The target was a DUF1330 domain-containing protein from Actinomycetes.

Target sequence: MAAYVISEVEILNQTLADEYRRLAEASIHRYGGRYVVRGAQPEPVEGAWPPGRRLVIVEFPDMDRAKEWYASPEYAEALKMRQSALDRRLLFAEGLPE

Starting minibinder: QSADEEDLMMERIYEDKIEELRRNRPDDPDFHLWFIKTFIRNRNHYRNRRLRRANGGGAQQEQQEQQEEQQEIQQEQQLQQQAAASAAAYQ

Predicted starting complex, target first:
Amino acid sequence: MAAYVISEVEILNQTLADEYRRLAEASIHRYGGRYVVRGAQPEPVEGAWPPGRRLVIVEFPDMDRAKEWYASPEYAEALKMRQSALDRRLLFAEGLPE
Amino acid sequence: QSADEEDLMMERIYEDKIEELRRNRPDDPDFHLWFIKTFIRNRNHYRNRRLRRANGGGAQQEQQEQQEEQQEIQQEQQLQQQAAASAAAYQ
């Protein structure tokens, strides 16, 4: 079953966010992940969505790969600047069985 | 110095993640336990690497480090079991 890493993000510092994104993208690809939503501004059809918050969704082949990515030394490099670069909530969700 | 500063930064990053998971327990206890144990191990990796540079290390220091980590992980496992038992009792 695929795993989804879902981020609701607000950019705090554009320069640091650009560097975070570069390092995060490389780490995601290294561990078999792919972006399925990348920083889109959601359309709030029902309910409220906080203004300025963006949505990122990354798909991994399974939950073990998503966990391995998050704990990896490659992603740790991006984490050095993440707190200064963005404010976010990060969720893991398992997809449906094939 | 740059190496000490980077290690201290990473230690703080994982410490903050541990604290957040303790406050915001996920519904899946196995998922929660996997991440909190992993963050504890990662925090200690950077902490102990920094302390070994300062103090020189040694077998007794490494043994103490392993014992402290094992104890902290056991405490998290106990807390997780207690939370699961309390949730089941409220059925």
């Amino acid at each position: 079953m695929a795993a989804y890493v879902i981020s609701e993000v607000e950019i705090l510092n554009q320069t640091l966010a650009d560097e975070y994104r570069r390092l995060a993208e490389a780490s995601i690809h290294r561990y078999g992940g792919r972006y399925v939503v990348r920083g889109a501004q959601p359309e709030p059809v029902e309910g409220a969505w906080p203004p300025g918050r963006r949505l990122v969704i990354v798909e991994f082949p399974d939950m073990d790969r998503a966990k391995e990515w998050y704990a990896s030394p490659e992603y740790a490099e991006a984490l050095k600047m993440r707190q200064s670069a963005l404010d976010r909530r990060l969720l893991f969700a398992e997809g449906l069985p094939e | 110095q740059s190496a000490d500063e980077e290690d201290l930064m990473m230690e703080r990053i994982y410490e903050d993640k541990i604290e957040e998971l303790r406050r915001n327990r996920p519904d899946d206890p196995d998922f929660h336990l996997w991440f909190i144990k992993t963050f504890i191990r990662n925090r200690n990796h950077y902490r102990n690497r920094r302390l070994r540079r300062a103090n020189g290390g040694g077998a007794q220091q490494e043994q103490q480090e392993q014992q402290e980590e094992q104890q902290e992980i056991q405490q998290e496992q106990q807390l997780q079991q207690q939370a699961a038992a309390s949730a089941a009792a409220y059925q």

Every structure and outcome here reflects a model's prediction of the interface, and none was measured in a lab.

The first design, Y14F+A84S, was expected to be a stronger binder than the start and became the template. In binder helix 1, Y14 had only grazed target A76 and L79, whereas F14 rested against A76. Binder M10, I13 and F39 also gained contacts with target P73, A76 and A71, respectively. Position 84, in helix 3, had no lasting contact either way, but neither change could be credited separately.

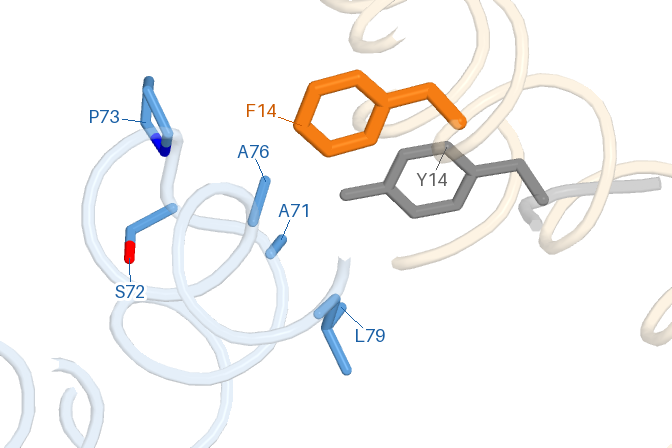
Y14F near target A76 and L79, with the old side chain in gray, the new one in orange and target residues in blue. In every panel, a dashed line is a polar contact in that particular model; the description keeps to bonds found in a majority of the models.

W34F+F39H was expected to hurt badly. In the template's helix 2, W34 lay against target K67, E68 and A71, and F39 against target Y70 and A71. With a smaller ring at one site and a more polar ring at the other, the binder could not be placed reliably, perhaps because too much nonpolar surface was gone.

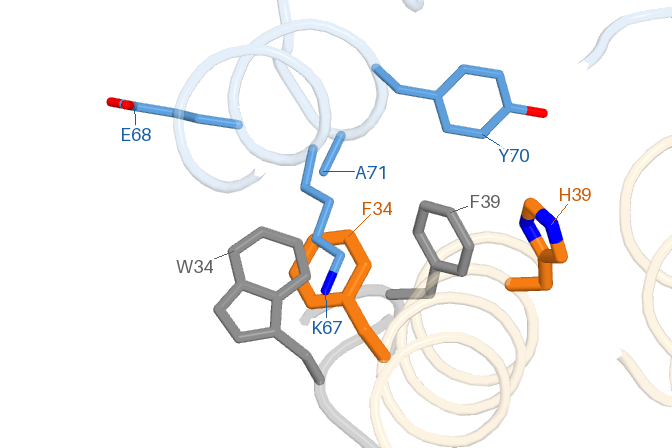
W34F+F39H beside target K67, E68, Y70 and A71.

By the model, F14V+F35S was far less likely to bind. Binder F14 had covered target A76, while F35, in helix 2, had nestled among target K67, Y70, A71 and F92. No convincing complex emerged, and two much smaller side chains plausibly left gaps.

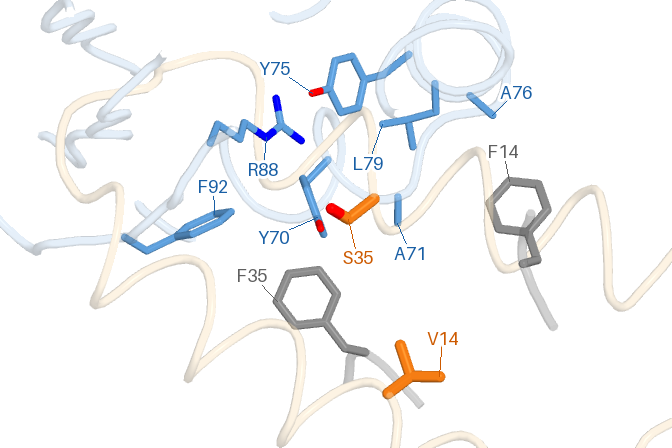
F14V+F35S laid onto the template's pose, near target Y70, A76, L79 and F92.

F14Y+T38A was computed to be favorable and became the template. The restored tyrosine leaned on target L79 instead of A76, while binder M10 lost target P73 and binder I13 lost its packing against target A76 and L79. Position 38 only brushed target A71, before and after. Alanine generally suits a helix better than threonine, which may have helped, but the contacts offered no clear explanation.

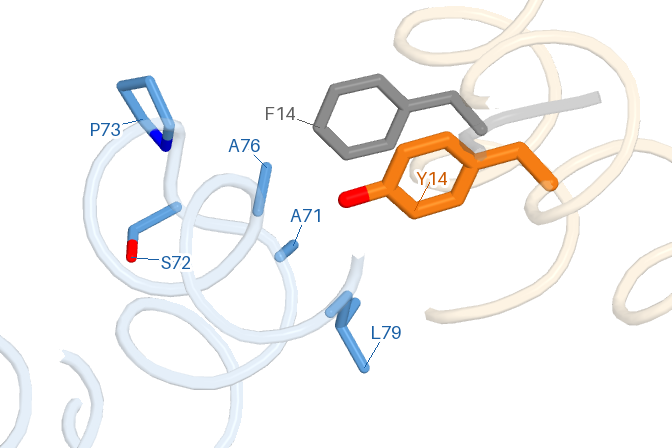
F14Y with target A71, S72, P73, A76 and L79.

M10E+F35L was expected to be a much weaker binder. M10, in binder helix 1, had lain across target A76 and K80, and F35 against target K67, Y70 and F92. Glutamate might in principle pair with that lysine, but no dependable arrangement was found. Losing methionine's nonpolar packing, the aromatic ring, or both could have been responsible.

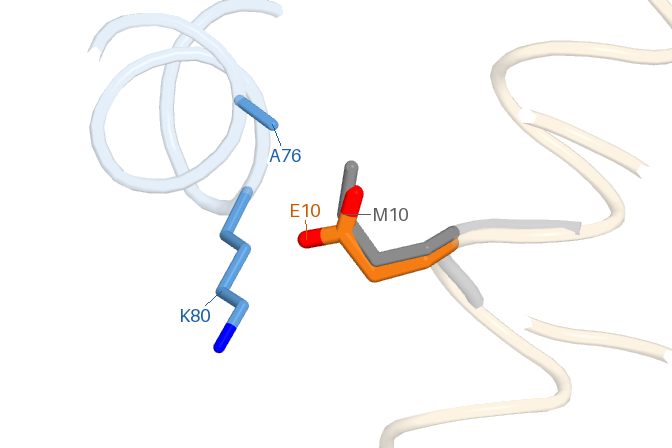
M10E placed on the template's pose, beside target A76 and K80.

On its own, F31R was computed to be strongly unfavorable. This helix 2 phenylalanine had touched target K67 and F92, and with arginine the binder's position became uncertain. A positive charge probably fitted poorly between a lysine and a hydrophobic ring.

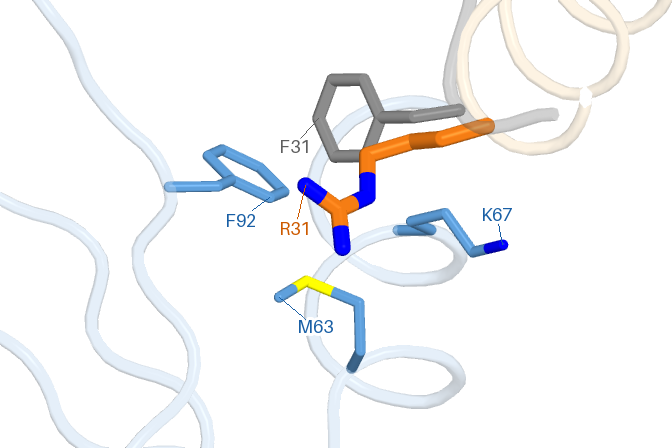
F31R next to target M63, K67 and F92.

The pair Y14E+K17M made binding far less likely, by the model. Binder Y14 and K17 had both rested on target L79, and K17 had also lain along target Y70 and hydrogen-bonded to it. Methionine's side chain cannot donate that bond, and glutamate would put a charge beside a leucine. Either might explain why the model settled on no clear complex.

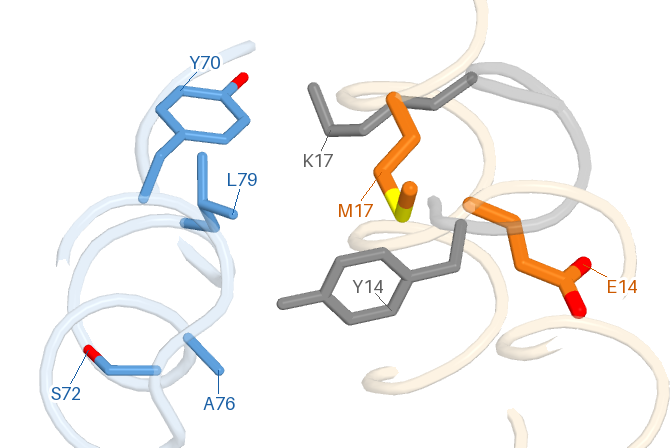
Y14E+K17M overlaid on the template's pose, with target Y70, A76 and L79.

D27P was expected to help, and it was carried into the template. This binder loop position made no persistent contact with the target as either aspartate or proline. The benefit was therefore presumably indirect: proline restricts the backbone and may have steadied the loop leading into helix 2.

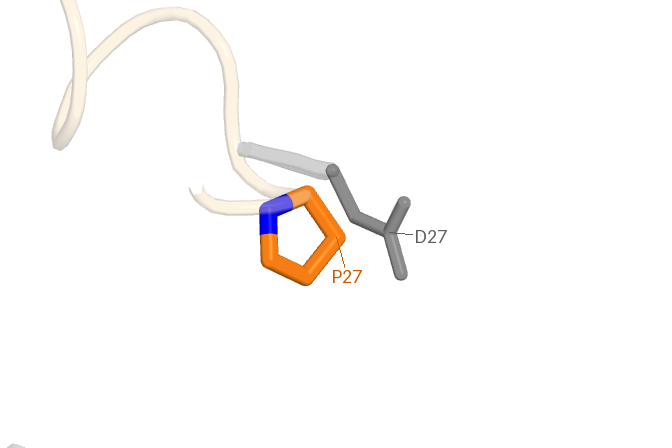
D27P in the binder, with no target residue close enough to draw.

Against that template, Y14F+Y46R was expected to be a far weaker binder. Y14 had sat against target L79, and Y46, in helix 2, had just skimmed target A76. The new design had no trustworthy placement, so the cost of losing the hydroxyl at 14 could not be separated from that of a charged residue at 46.

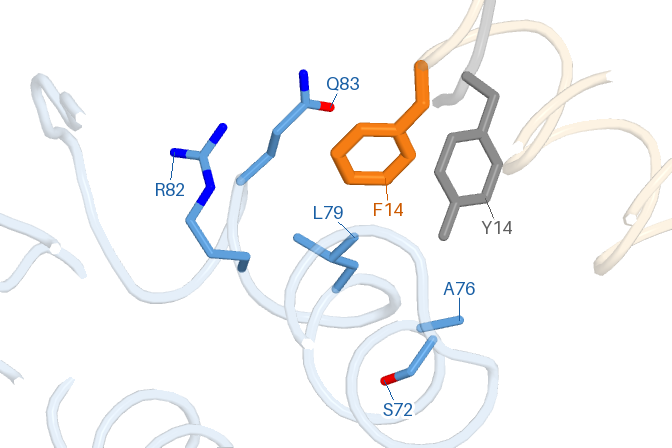
Y14F superimposed on the template's pose, near target A76, L79 and Q83.

The single change F35V was expected to hurt severely. The binder's phenylalanine had bridged target K67, Y70 and F92, and valine left no well-defined interface. Hydrophobicity alone was apparently insufficient here. Valine is short, has no ring and is less comfortable in a helix.

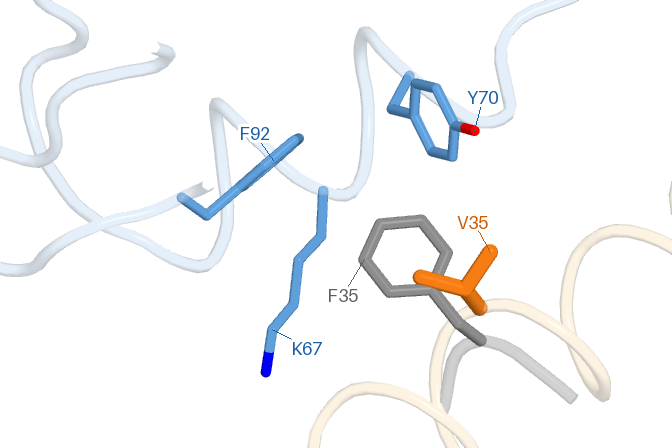
F35V among target K67, Y70 and F92.

F31M was computed to be unfavorable, so the template kept F31. Methionine reached the same target residues, M63, K67 and F92, so lost partners did not account for the drop. A flexible nonpolar chain seemed to suit this patch better than arginine had, though less well than a flat, rigid ring.

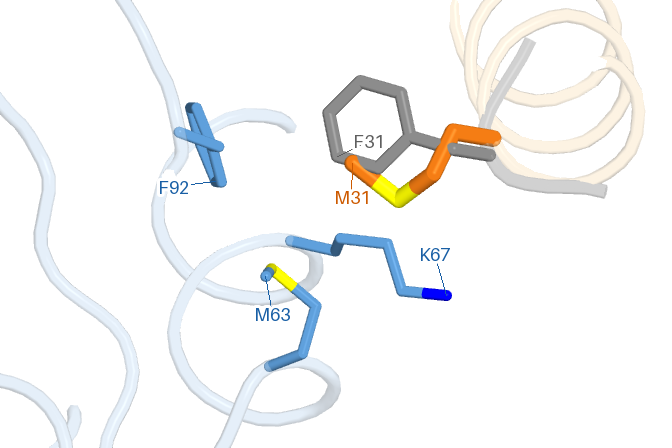
F31M alongside target M63, K67 and F92.

With E6D+F35H, the model made binding much less likely. E6, in binder helix 1, had formed a salt bridge with target K80, and aspartate keeps the charge but shortens the reach. Histidine offered a smaller, more polar ring to target K67, Y70 and F92. The predicted complex was too uncertain to show which mattered more.

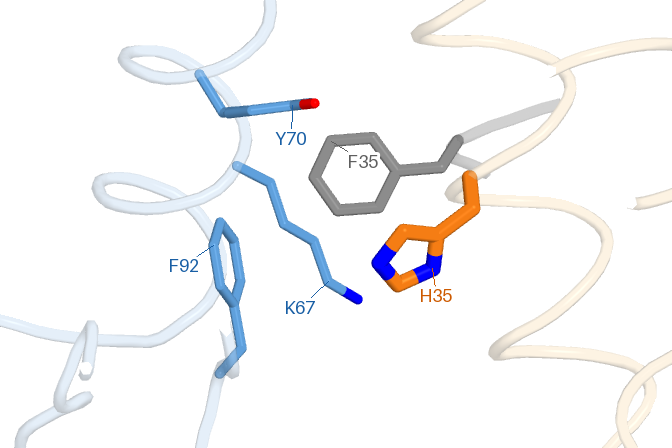
F35H with target K67, Y70 and F92.

F35Y+N42F was computed to be highly unfavorable, and no reliable binding mode appeared. N42, in binder helix 2, had hydrogen-bonded to the backbone of target A71, which a phenylalanine side chain cannot do. Tyrosine's extra hydroxyl may also have crowded the site by target K67, Y70 and F92, though it was not tested alone.

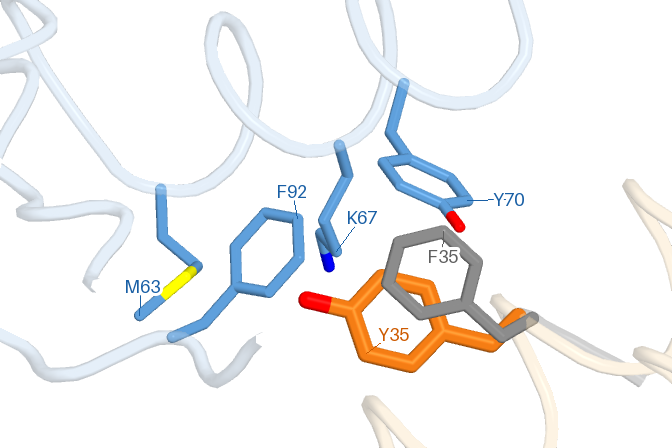
F35Y set onto the template's pose, beside target M63, K67, Y70 and F92.

A much weaker binder was expected from I13K+Y14R. Binder I13 had been in glancing contact with target L79 and K80, and Y14 had pressed on that same leucine. The model could not dock this design with confidence, possibly because the new positive charges suited neither the leucine nor the neighboring lysine.

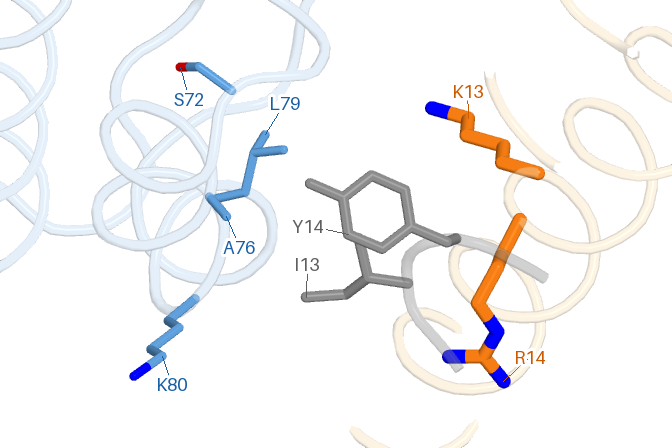
I13K+Y14R laid over the template's pose, near target A76, L79 and K80.

Y14E+F35V was expected to hurt greatly. It removed the binder rings that had met target L79 and the patch around target Y70, and gave no credible complex. F35V had already been very costly alone, so this said little about the glutamate.

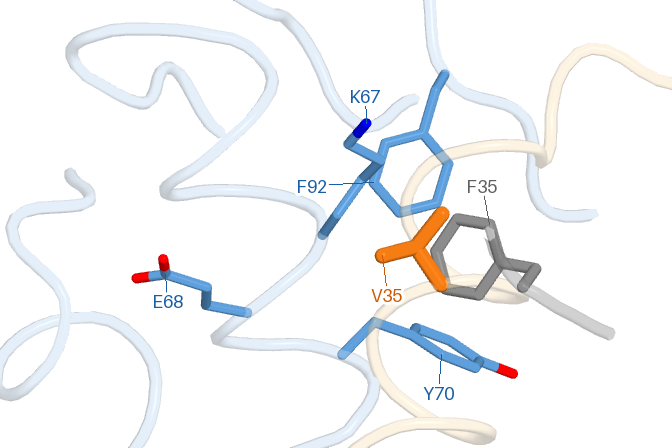
F35V mapped onto the template's pose, with target K67, E68, Y70 and F92.

Y14F by itself was less likely to bind, by the model, and the template kept its tyrosine. The ring's contact shifted from target L79 to A76. Binder M10 gained target P73 and binder I13 gained target A76 and L79, but binder K17 lost its hold on L79. Added contacts thus did not guarantee improvement, and the earlier gain from Y14F+A84S may have depended on A84S or on the surrounding sequence.

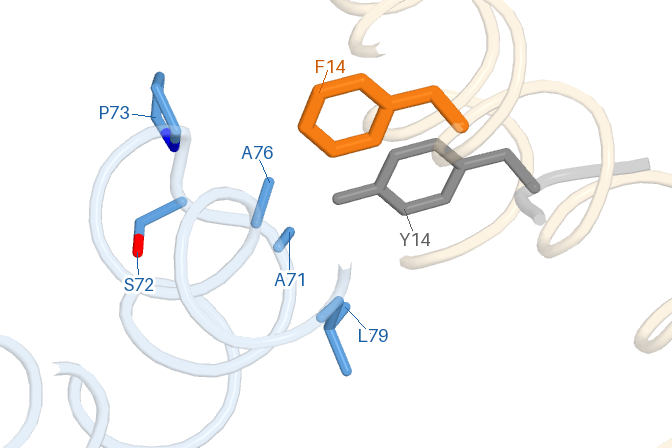
Y14F beside target P73, A76 and L79.

D16K+W34H was expected to be a weaker binder. In helix 1, D16 had made no regular contact, and K16 only just reached target Q83. Where W34 had spanned target K67, E68 and A71, H34 kept only K67. That reduced coverage seemed the likelier cause, although the changes were not separated.

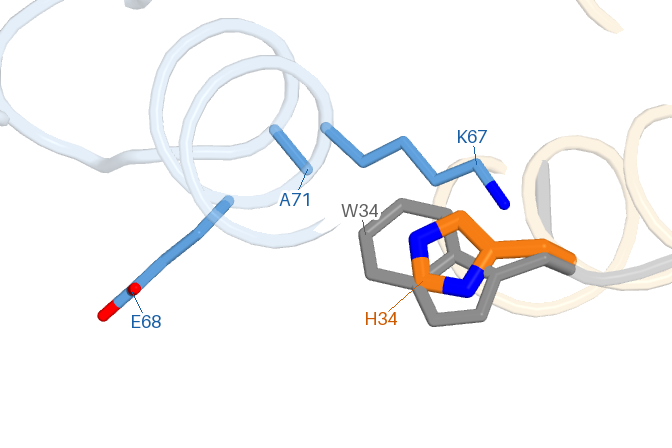
W34H near target K67, E68 and A71.

N42S+Y46T was computed to be very unfavorable. Binder N42 had supplied the hydrogen bond to the backbone of target A71, and Y46 had lightly touched target A76. The shorter replacements may have fallen short of both, but the binder's placement was too doubtful to tell.

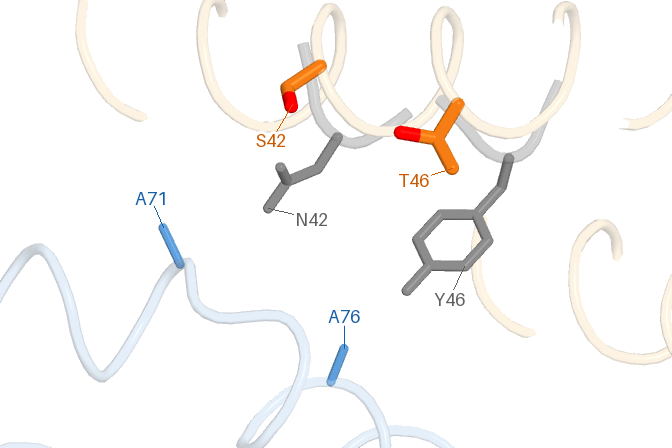
N42S+Y46T overlaid on the template's pose, with target A71 and A76.

The best design overall was the template carrying D27P+T38A+A84S relative to the start, with tyrosine back at position 14. It was expected to be a much stronger binder than the starting sequence, and its interface was predicted with confidence.

Final sequence: QSADEEDLMMERIYEDKIEELRRNRPPDPDFHLWFIKAFIRNRNHYRNRRLRRANGGGAQQEQQEQQEEQQEIQQEQQLQQQASASAAAYQ

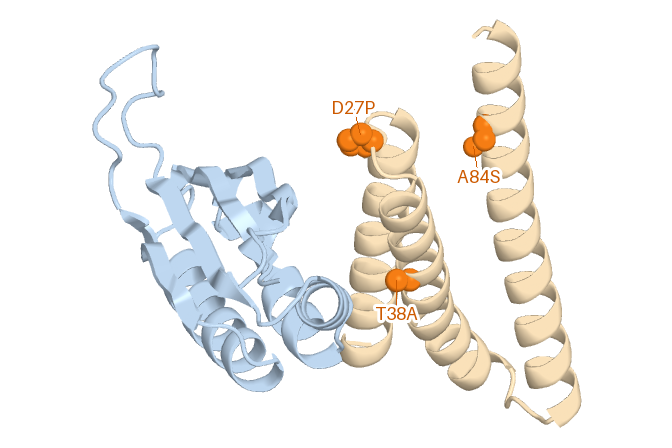
The whole final complex, with the target pale blue, the binder pale orange and side chains that differ from the start as orange spheres.

For this target, the predictions favored an aromatic face on binder helix 2: F31 against target M63, K67 and F92, W34 across target K67, E68 and A71, F35 among target K67, Y70 and F92, and F39 on target Y70. Binder N42 added a hydrogen bond to the backbone of target A71. On helix 1, they favored an acidic E6 paired with target K80, nonpolar M9 and M10 around target K80 and A76, Y14 on target L79, and K17 hydrogen-bonded to target Y70. Proline at binder position 27 was favorable without any steady contact.

The clearest things to avoid were arginine or methionine at binder position 31, valine at 35 and, in the best design, phenylalanine at 14. Every design that replaced F35 was predicted to be much worse. Shrinking W34, replacing N42 or Y46, and putting charges at 10, 13 or 14 also looked risky, though those changes were only seen in pairs.